Researcher: A phosphatase pocket is built to hold a charged phosphate, yet the surface around it mixes acidic side chains with exposed hydrophobic ones. How can a minibinder satisfy both on this bacterial protein-tyrosine-phosphatase?

Target: MRFNNILIVCVGNICRSPMTEAIFKLHLQQAQSPIKVSSAGIGALIGHPADPFVNEILREQKGIDCSAHRARQLNKEMLAESELILVMENVHCKKIKRQFPAACGKVHLLGNWSNFEIPDPYKMPKQFFVDIYHLILQGVEEWQTKLT

Starting binder: SRRDRRILRRLLREMRRAGAELSGDEKFSRLFGLYRDARRNKVSRRSYSALMRIFRRIKFEEMGDAYI

Backbone model:
């Protein structure tokens, strides 16, 4: 199977998954890869923008503006369109596999290759978002090497 | 590894003791420090899962259902 679409999933789709989506898009663009990246939430704050700290950090670290991001609720159609589904925590894996059994073989941790999960920074100080950014960056880079 | 398990046990004991005496922000700063140390020492997937369970527990205690 050729990888055309990657779906990034967290709970709210305002902190971890928008950050991951933005970083992955940039890295794949720089590598001239045609792979498309999108994101959604298991329990999304539908229509909300990314957390202000997400946009601040992405701008500072990568020159990325994600102010156009609006949170979306994960659904069966999004899962079906994607060959790879990357989640933040093992509990996210279990929830998706339970609710959408057909996606079972496609769901993996962003931190799979170095055996880590990505804690939720929501409502925490900016330094925790910086810490999360570094975890996300590692996961994106490690997955990129496996896809190329 | 035995080193991995010793490091994790020490980290978890420190976290339990600190949790009783610290504010929520201090608990999270220590938890992230412990998480960075675990990453640096390349601990097992089970060790990371244990840290994540502690993180989720503390976040629920401090913030309720503010987990996203």
């Amino acid at each position: 199977m050729r990888f055309n679409n990657i779906l990034i999933v967290c709970v709210g789709n305002i902190c971890r998954s928008p950050m991951t989506e933005a970083i992955f898009k940039l890295h794949l663009q720089q590598a001239q890869s045609p792979i498309k990246v999108s994101s959604a939430g298991i329990g999304a704050l539908i229509g909300h923008p990314a957390d202000p700290f997400v946009n601040e950090i992405l701008r500072e670290q990568k020159g990325i503006d994600c102010s156009a991001h609006r949170a979306r609720q994960l659904n069966k159609e999004m899962l079906a369109e994607s060959e790879l589904i990357l989640v933040m925590e093992n509990v996210h894996c279990k929830k998706i596999k339970r609710q959408f059994p057909a996606a079972c073989g496609k769901v993996h941790l962003l931190g799979n290759w170095s055996n880590f999960e990505i804690p939720d920074p929501y409502k925490m100080p900016k330094q925790f978002f910086v810490d999360i950014y570094h975890l996300i960056l590692q996961g994106v880079e490690e997955w990129q090497t496996k896809l190329t | 590894s035995r080193r991995d398990r010793r490091i994790l046990r020490r980290l978890l004991r420190e976290m339990r003791r600190a949790g009783a005496e610290l504010s929520g922000d201090e608990k999270f700063s220590r938890l992230f420090g412990l998480y960075r140390d675990a990453r640096r020492n390349k601990v097992s997937r089970r060790s990371y899962s244990a840290l994540m369970r502690i993180f989720r527990r503390i976040k629920f205690e401090e913030m309720g259902d503010a987990y996203i």

Modeller: All the structures and binding effects here are computed, and none is measured. The binder lays its second and third helices across the target and sets its last residue, I68, by the phosphate-binding loop. Each variant is made from the incumbent, the best design so far, and compared with it.

Researcher: What does K59→L/A66→G do?

Modeller: It underperforms in silico, with no reliable pose. Binder K59, in helix 3, normally forms a salt bridge with target D120 and hydrogen bonds to the D120 and Y122 backbone, which leucine cannot supply. Glycine may also loosen the tail, so the blame is unresolved.

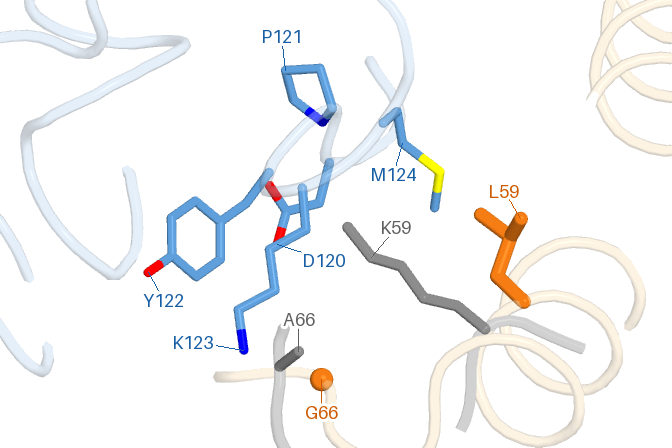
K59→L/A66→G near target D120, Y122 and M124, with old side chains gray, new ones orange and target residues blue. Only one of the repeated predictions is pictured each time, with dashes for its possible hydrogen bonds; the description keeps to bonds found in a majority of the models.

Researcher: And R45→N/K59→E?

Modeller: The pair is predicted to be neutral, so the incumbent stays. The binder shifts: position 45, in helix 3, leaves target N112 and N115 for L135 and Q138, while E59 has no stable partner. The new placement may offset the loss of the lysine.

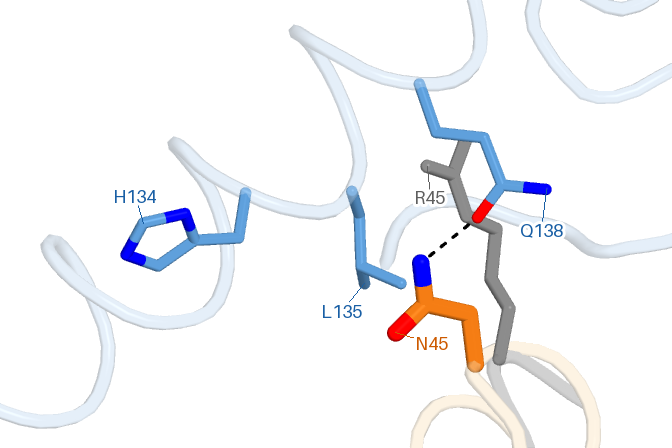
R45→N near target H134, L135 and Q138, with the old binder laid onto the new pose.

Researcher: What about I68→M at the tail?

Modeller: Computed binding is about level. Methionine loses target I14 but still touches G12, L45 and Y122, and keeps the backbone hydrogen bonds to target V11, G12, R16 and D120. This grip seems to depend more on the main chain than on exact side-chain shape.

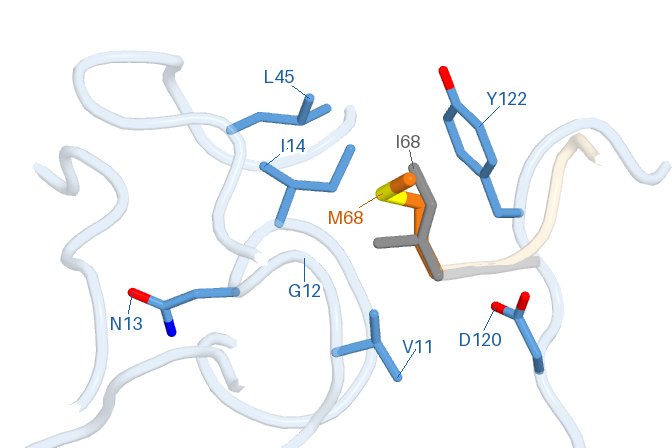
I68→M among target V11, G12, I14, L45 and Y122.

Researcher: How does R45→N/S49→Y fare?

Modeller: It is inferior by the score, and its placement is uncertain. Binder S49 hydrogen-bonds to target E117, and tyrosine may be too bulky there, though R45 is replaced too.

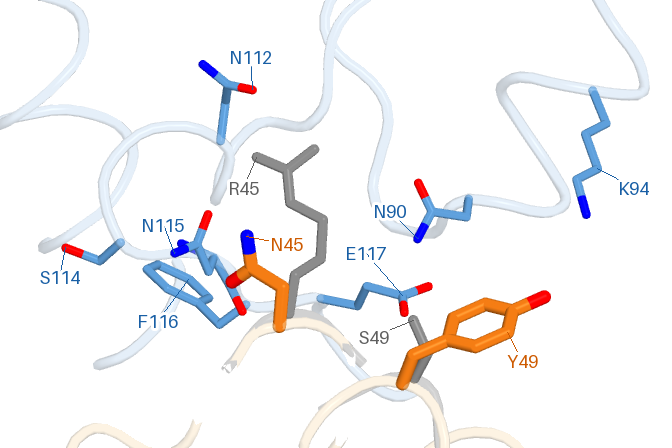
R45→N/S49→Y laid onto the earlier pose, near target N112, N115 and E117.

Researcher: Take M52→K/I68→R.

Modeller: Computed binding goes down sharply, without a trustworthy pose. Binder M52, in helix 3, lies against target E89, E117 and P119, while I68 sits near target R16. Partly burying either new charge could be costly, even with acids close to position 52.

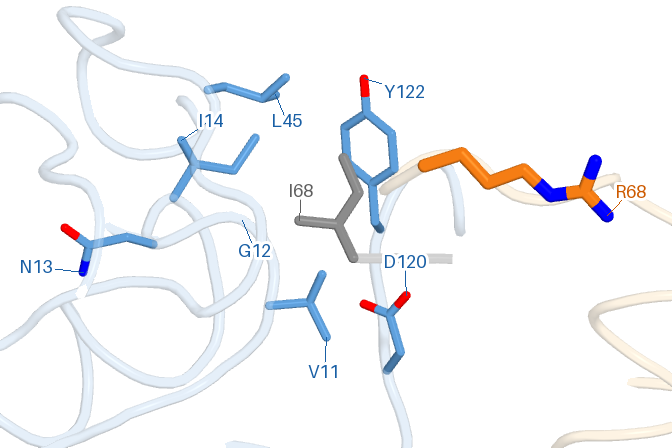
I68→R laid onto the earlier pose, near target V11, G12, I14 and Y122.

Researcher: What happens with G19→A/S29→A?

Modeller: This variant outperforms in silico and becomes the incumbent. Binder position 19, in helix 1, stays off the target, and position 29, in helix 2, still only grazes target F128. Binder A66 gains contact with target Y122 and K123. Alanine favors helices, so a steadier fold is a plausible cause.

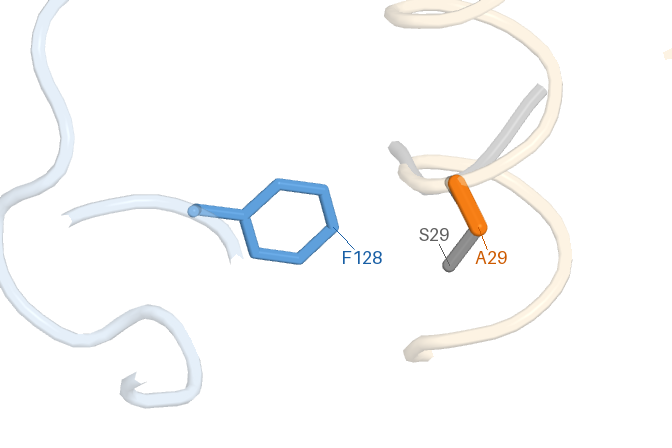
S29→A beside target F128.

Researcher: And F60→K, in helix 3?

Modeller: It is predicted to be beneficial and is carried forward. Neither residue holds a contact with the target, so the interface does not explain it. Lysine may simply suit the binder's surface better.

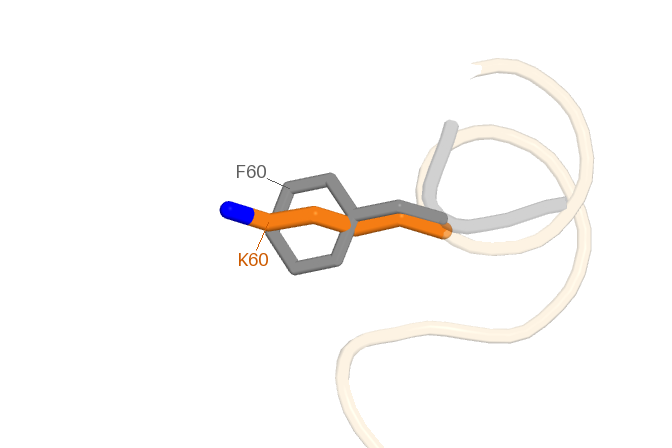
F60→K, with no target residue close enough to draw.

Researcher: What does R45→K change?

Modeller: The score hardly moves, and arginine stays. Lysine still hydrogen-bonds to target N112 and touches N115, but loses the bonds to N115 and the N112 backbone. Those appear dispensable.

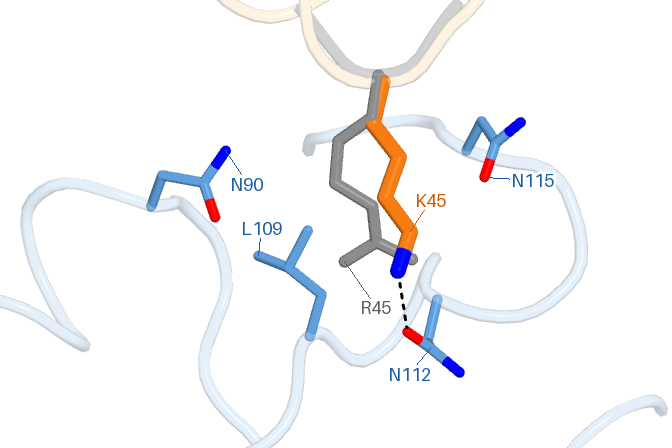
R45→K near target L109, N112 and N115.

Researcher: How about F28→R/K59→E?

Modeller: This is expected to be a much weaker binder, and no dependable pose emerges. Binder F28, in helix 2, normally rests against target M124 and F128. The variant puts a charge on that hydrophobic patch and an acid where K59 meets target D120, and either could hurt.

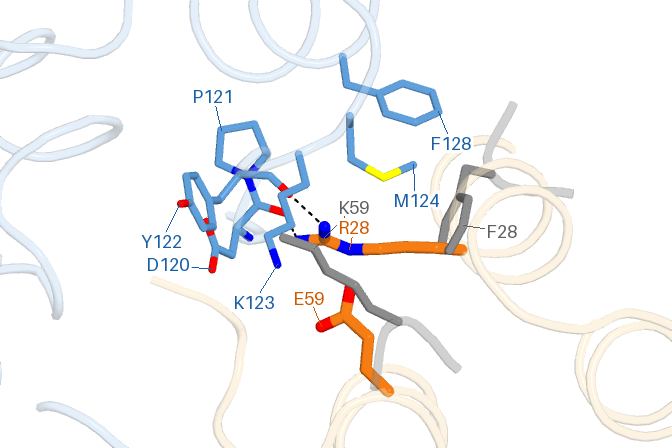
F28→R/K59→E near target D120, M124 and F128.

Researcher: And V43→L/M52→Q?

Modeller: The combination is predicted to be deleterious. Binder loop position 43 only brushes target N115 either way. Q52 gains a hydrogen bond to target E89 but loses P119, which suggests that covering the proline matters more, although the mutations are not separated.

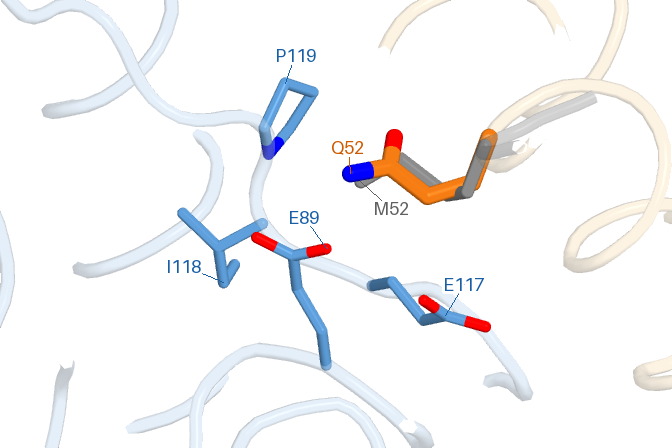
M52→Q near target E89, E117 and P119.

Researcher: What comes of G33→A/Y35→L, in helix 2?

Modeller: Computed binding goes up by a large margin, making this the incumbent. L35 keeps contact with target P119 and gives up tyrosine's hydrogen bond to the E117 backbone, which binder Y48 takes over. Binder R39 and R45 also reach target F116 and L109, respectively. A33 stays clear of the target but may stiffen the helix, so neither mutation can claim the gain alone.

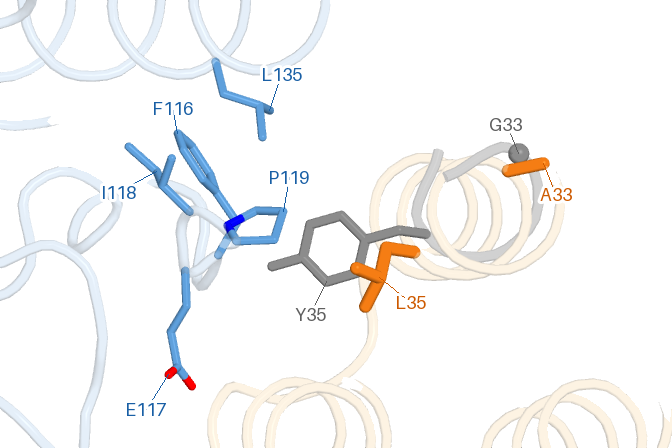
G33→A/Y35→L near target F116, E117 and P119.

Researcher: What about F55→L, in helix 3?

Modeller: It is predicted to be neutral and is not kept. Leucine loses target M124 but still covers P119, so a smaller hydrophobic side chain appears sufficient.

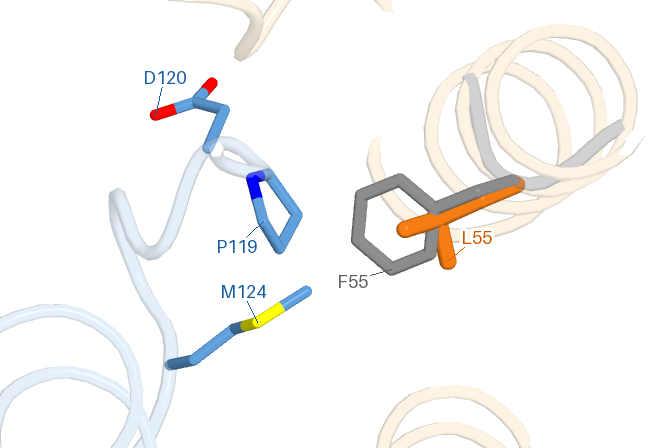
F55→L near target P119 and M124.

Researcher: How does F32→V/I68→V compare?

Modeller: It underperforms in silico. Binder F32, in helix 2, spans target P119, F128, D131 and I132, whereas valine reaches only D131. That lost hydrophobic cover is a likely cause, but V68 also loses the backbone bond to target D120.

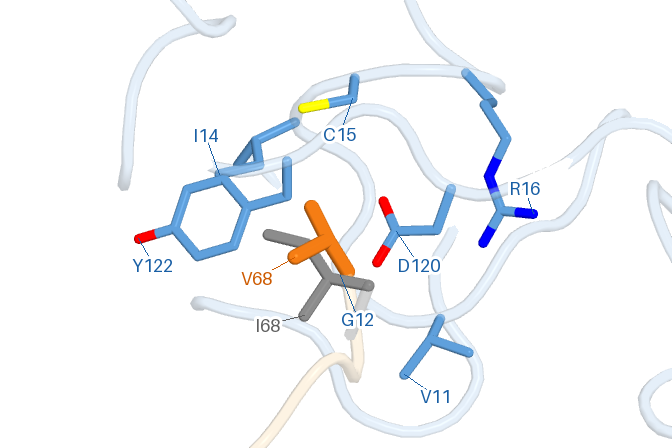
I68→V among target V11, G12, I14, C15 and Y122.

Researcher: And F55→E/I68→V?

Modeller: By the score it is far inferior. E55 scarcely reaches target P119, and binder K59 loses its salt bridge to D120 and its bond to the Y122 backbone. V68 keeps its backbone bonds, so suspicion falls on an acid placed in a hydrophobic spot near target D120.

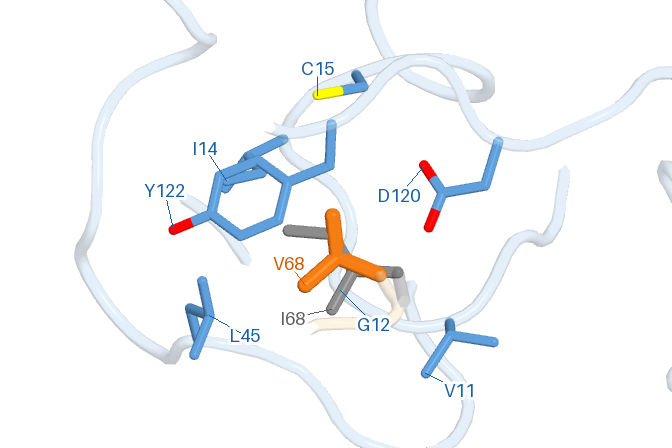
I68→V near target G12, I14, D120 and Y122.

Researcher: What does R45→N/K59→E do to the present incumbent?

Modeller: This time computed binding goes down. N45 trades target L109 for a hydrogen bond to N90, while E59 sits close to the like-charged D120. Repulsion in place of a salt bridge is a plausible cost. The earlier tie came with a shifted pose, so the effect seems to depend on context.

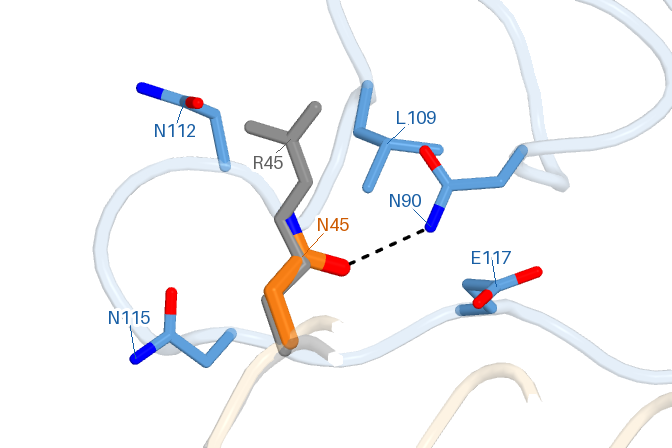
R45→N near target N90, L109 and N115.

Researcher: Consider R56→V/M63→F, both in helix 3.

Modeller: That variant is expected to be a weaker binder. Valine gives up the salt bridge to target E89 and the contact with V91. F63 retains target K123 but misses M124, which the flexible methionine reaches. Either loss could matter.

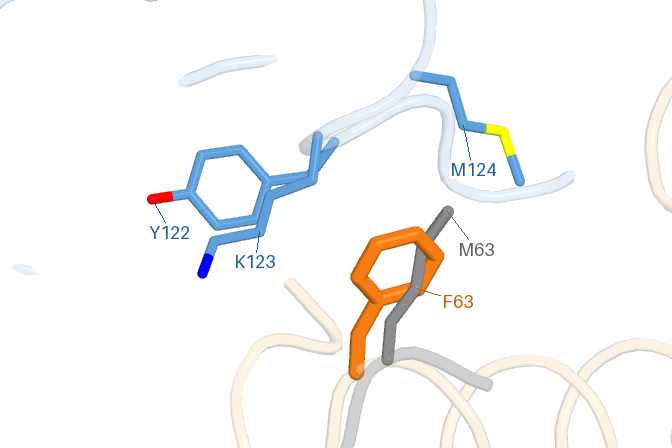
M63→F near target Y122, K123 and M124.

Researcher: And F28→V alone?

Modeller: It is predicted to be deleterious. Valine touches target M124 but falls short of F128, and binder D25 and F55 lose target P125 and M124, respectively. The large ring seems to support the packing around it.

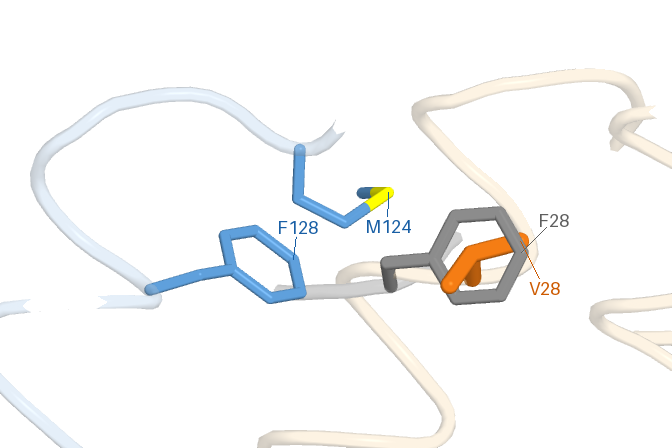
F28→V near target M124 and F128.

Researcher: What about F32→V/R45→W?

Modeller: It underperforms badly in silico. V32 again loses target P119, F128 and I132, while W45 touches N90 and N115 but leaves L109. Both variants containing V32 lose ground, which implicates it without isolating it.

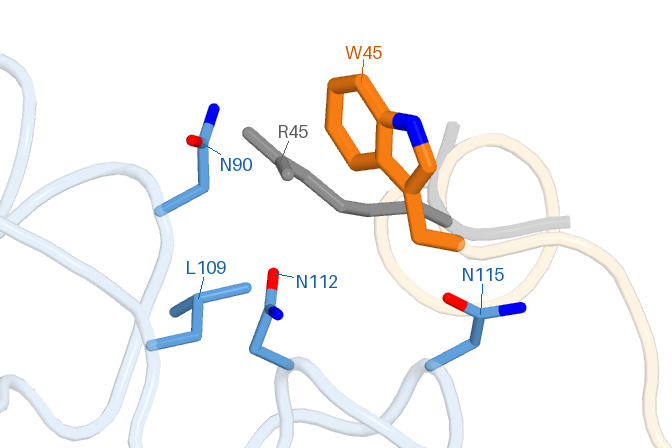
R45→W near target N90, L109 and N115.

Researcher: Which design comes out best overall?

Modeller: The one carrying G19→A/S29→A/G33→A/Y35→L/F60→K, which has a confidently modelled interface and is expected to be a much stronger binder than the start.

Final binder: SRRDRRILRRLLREMRRAAAELSGDEKFARLFALLRDARRNKVSRRSYSALMRIFRRIKKEEMGDAYI

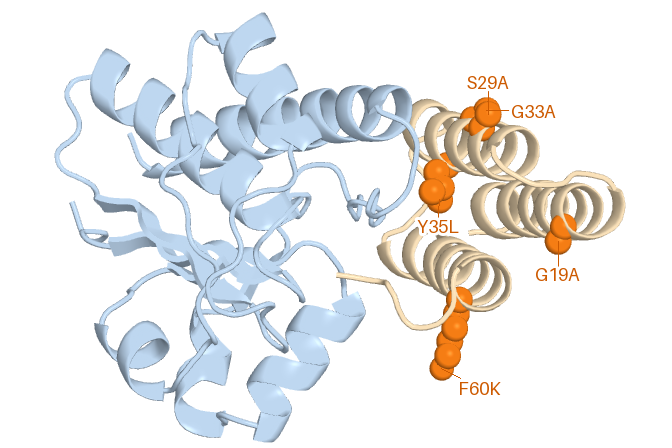
The final complex, with the target pale blue, the binder pale orange and side chains that differ from the start as orange spheres.

Researcher: So what does this target want from a binder?

Modeller: The predictions favor hydrophobic cover over target P119, M124, F128 and I132. That means large rings at binder 28 and probably 32, leucine at 35, methionine at 52, and phenylalanine or leucine at 55. Around that core they favor basic side chains facing acids: binder K59 with target D120, R56 with E89 and, though never varied, R36 with D131. Binder S49 and Y48 hydrogen-bond to target E117, and position 45 accepts arginine or lysine. At 68, isoleucine or methionine fits while the backbone grips the phosphate-binding loop.

Elsewhere, the favored designs have alanine in place of helical glycines and lysine at 60. The predictions argue against shrinking the rings at 28 and 32, putting charges into the hydrophobic core, or setting an acid beside target D120, though much of that evidence comes from paired mutations.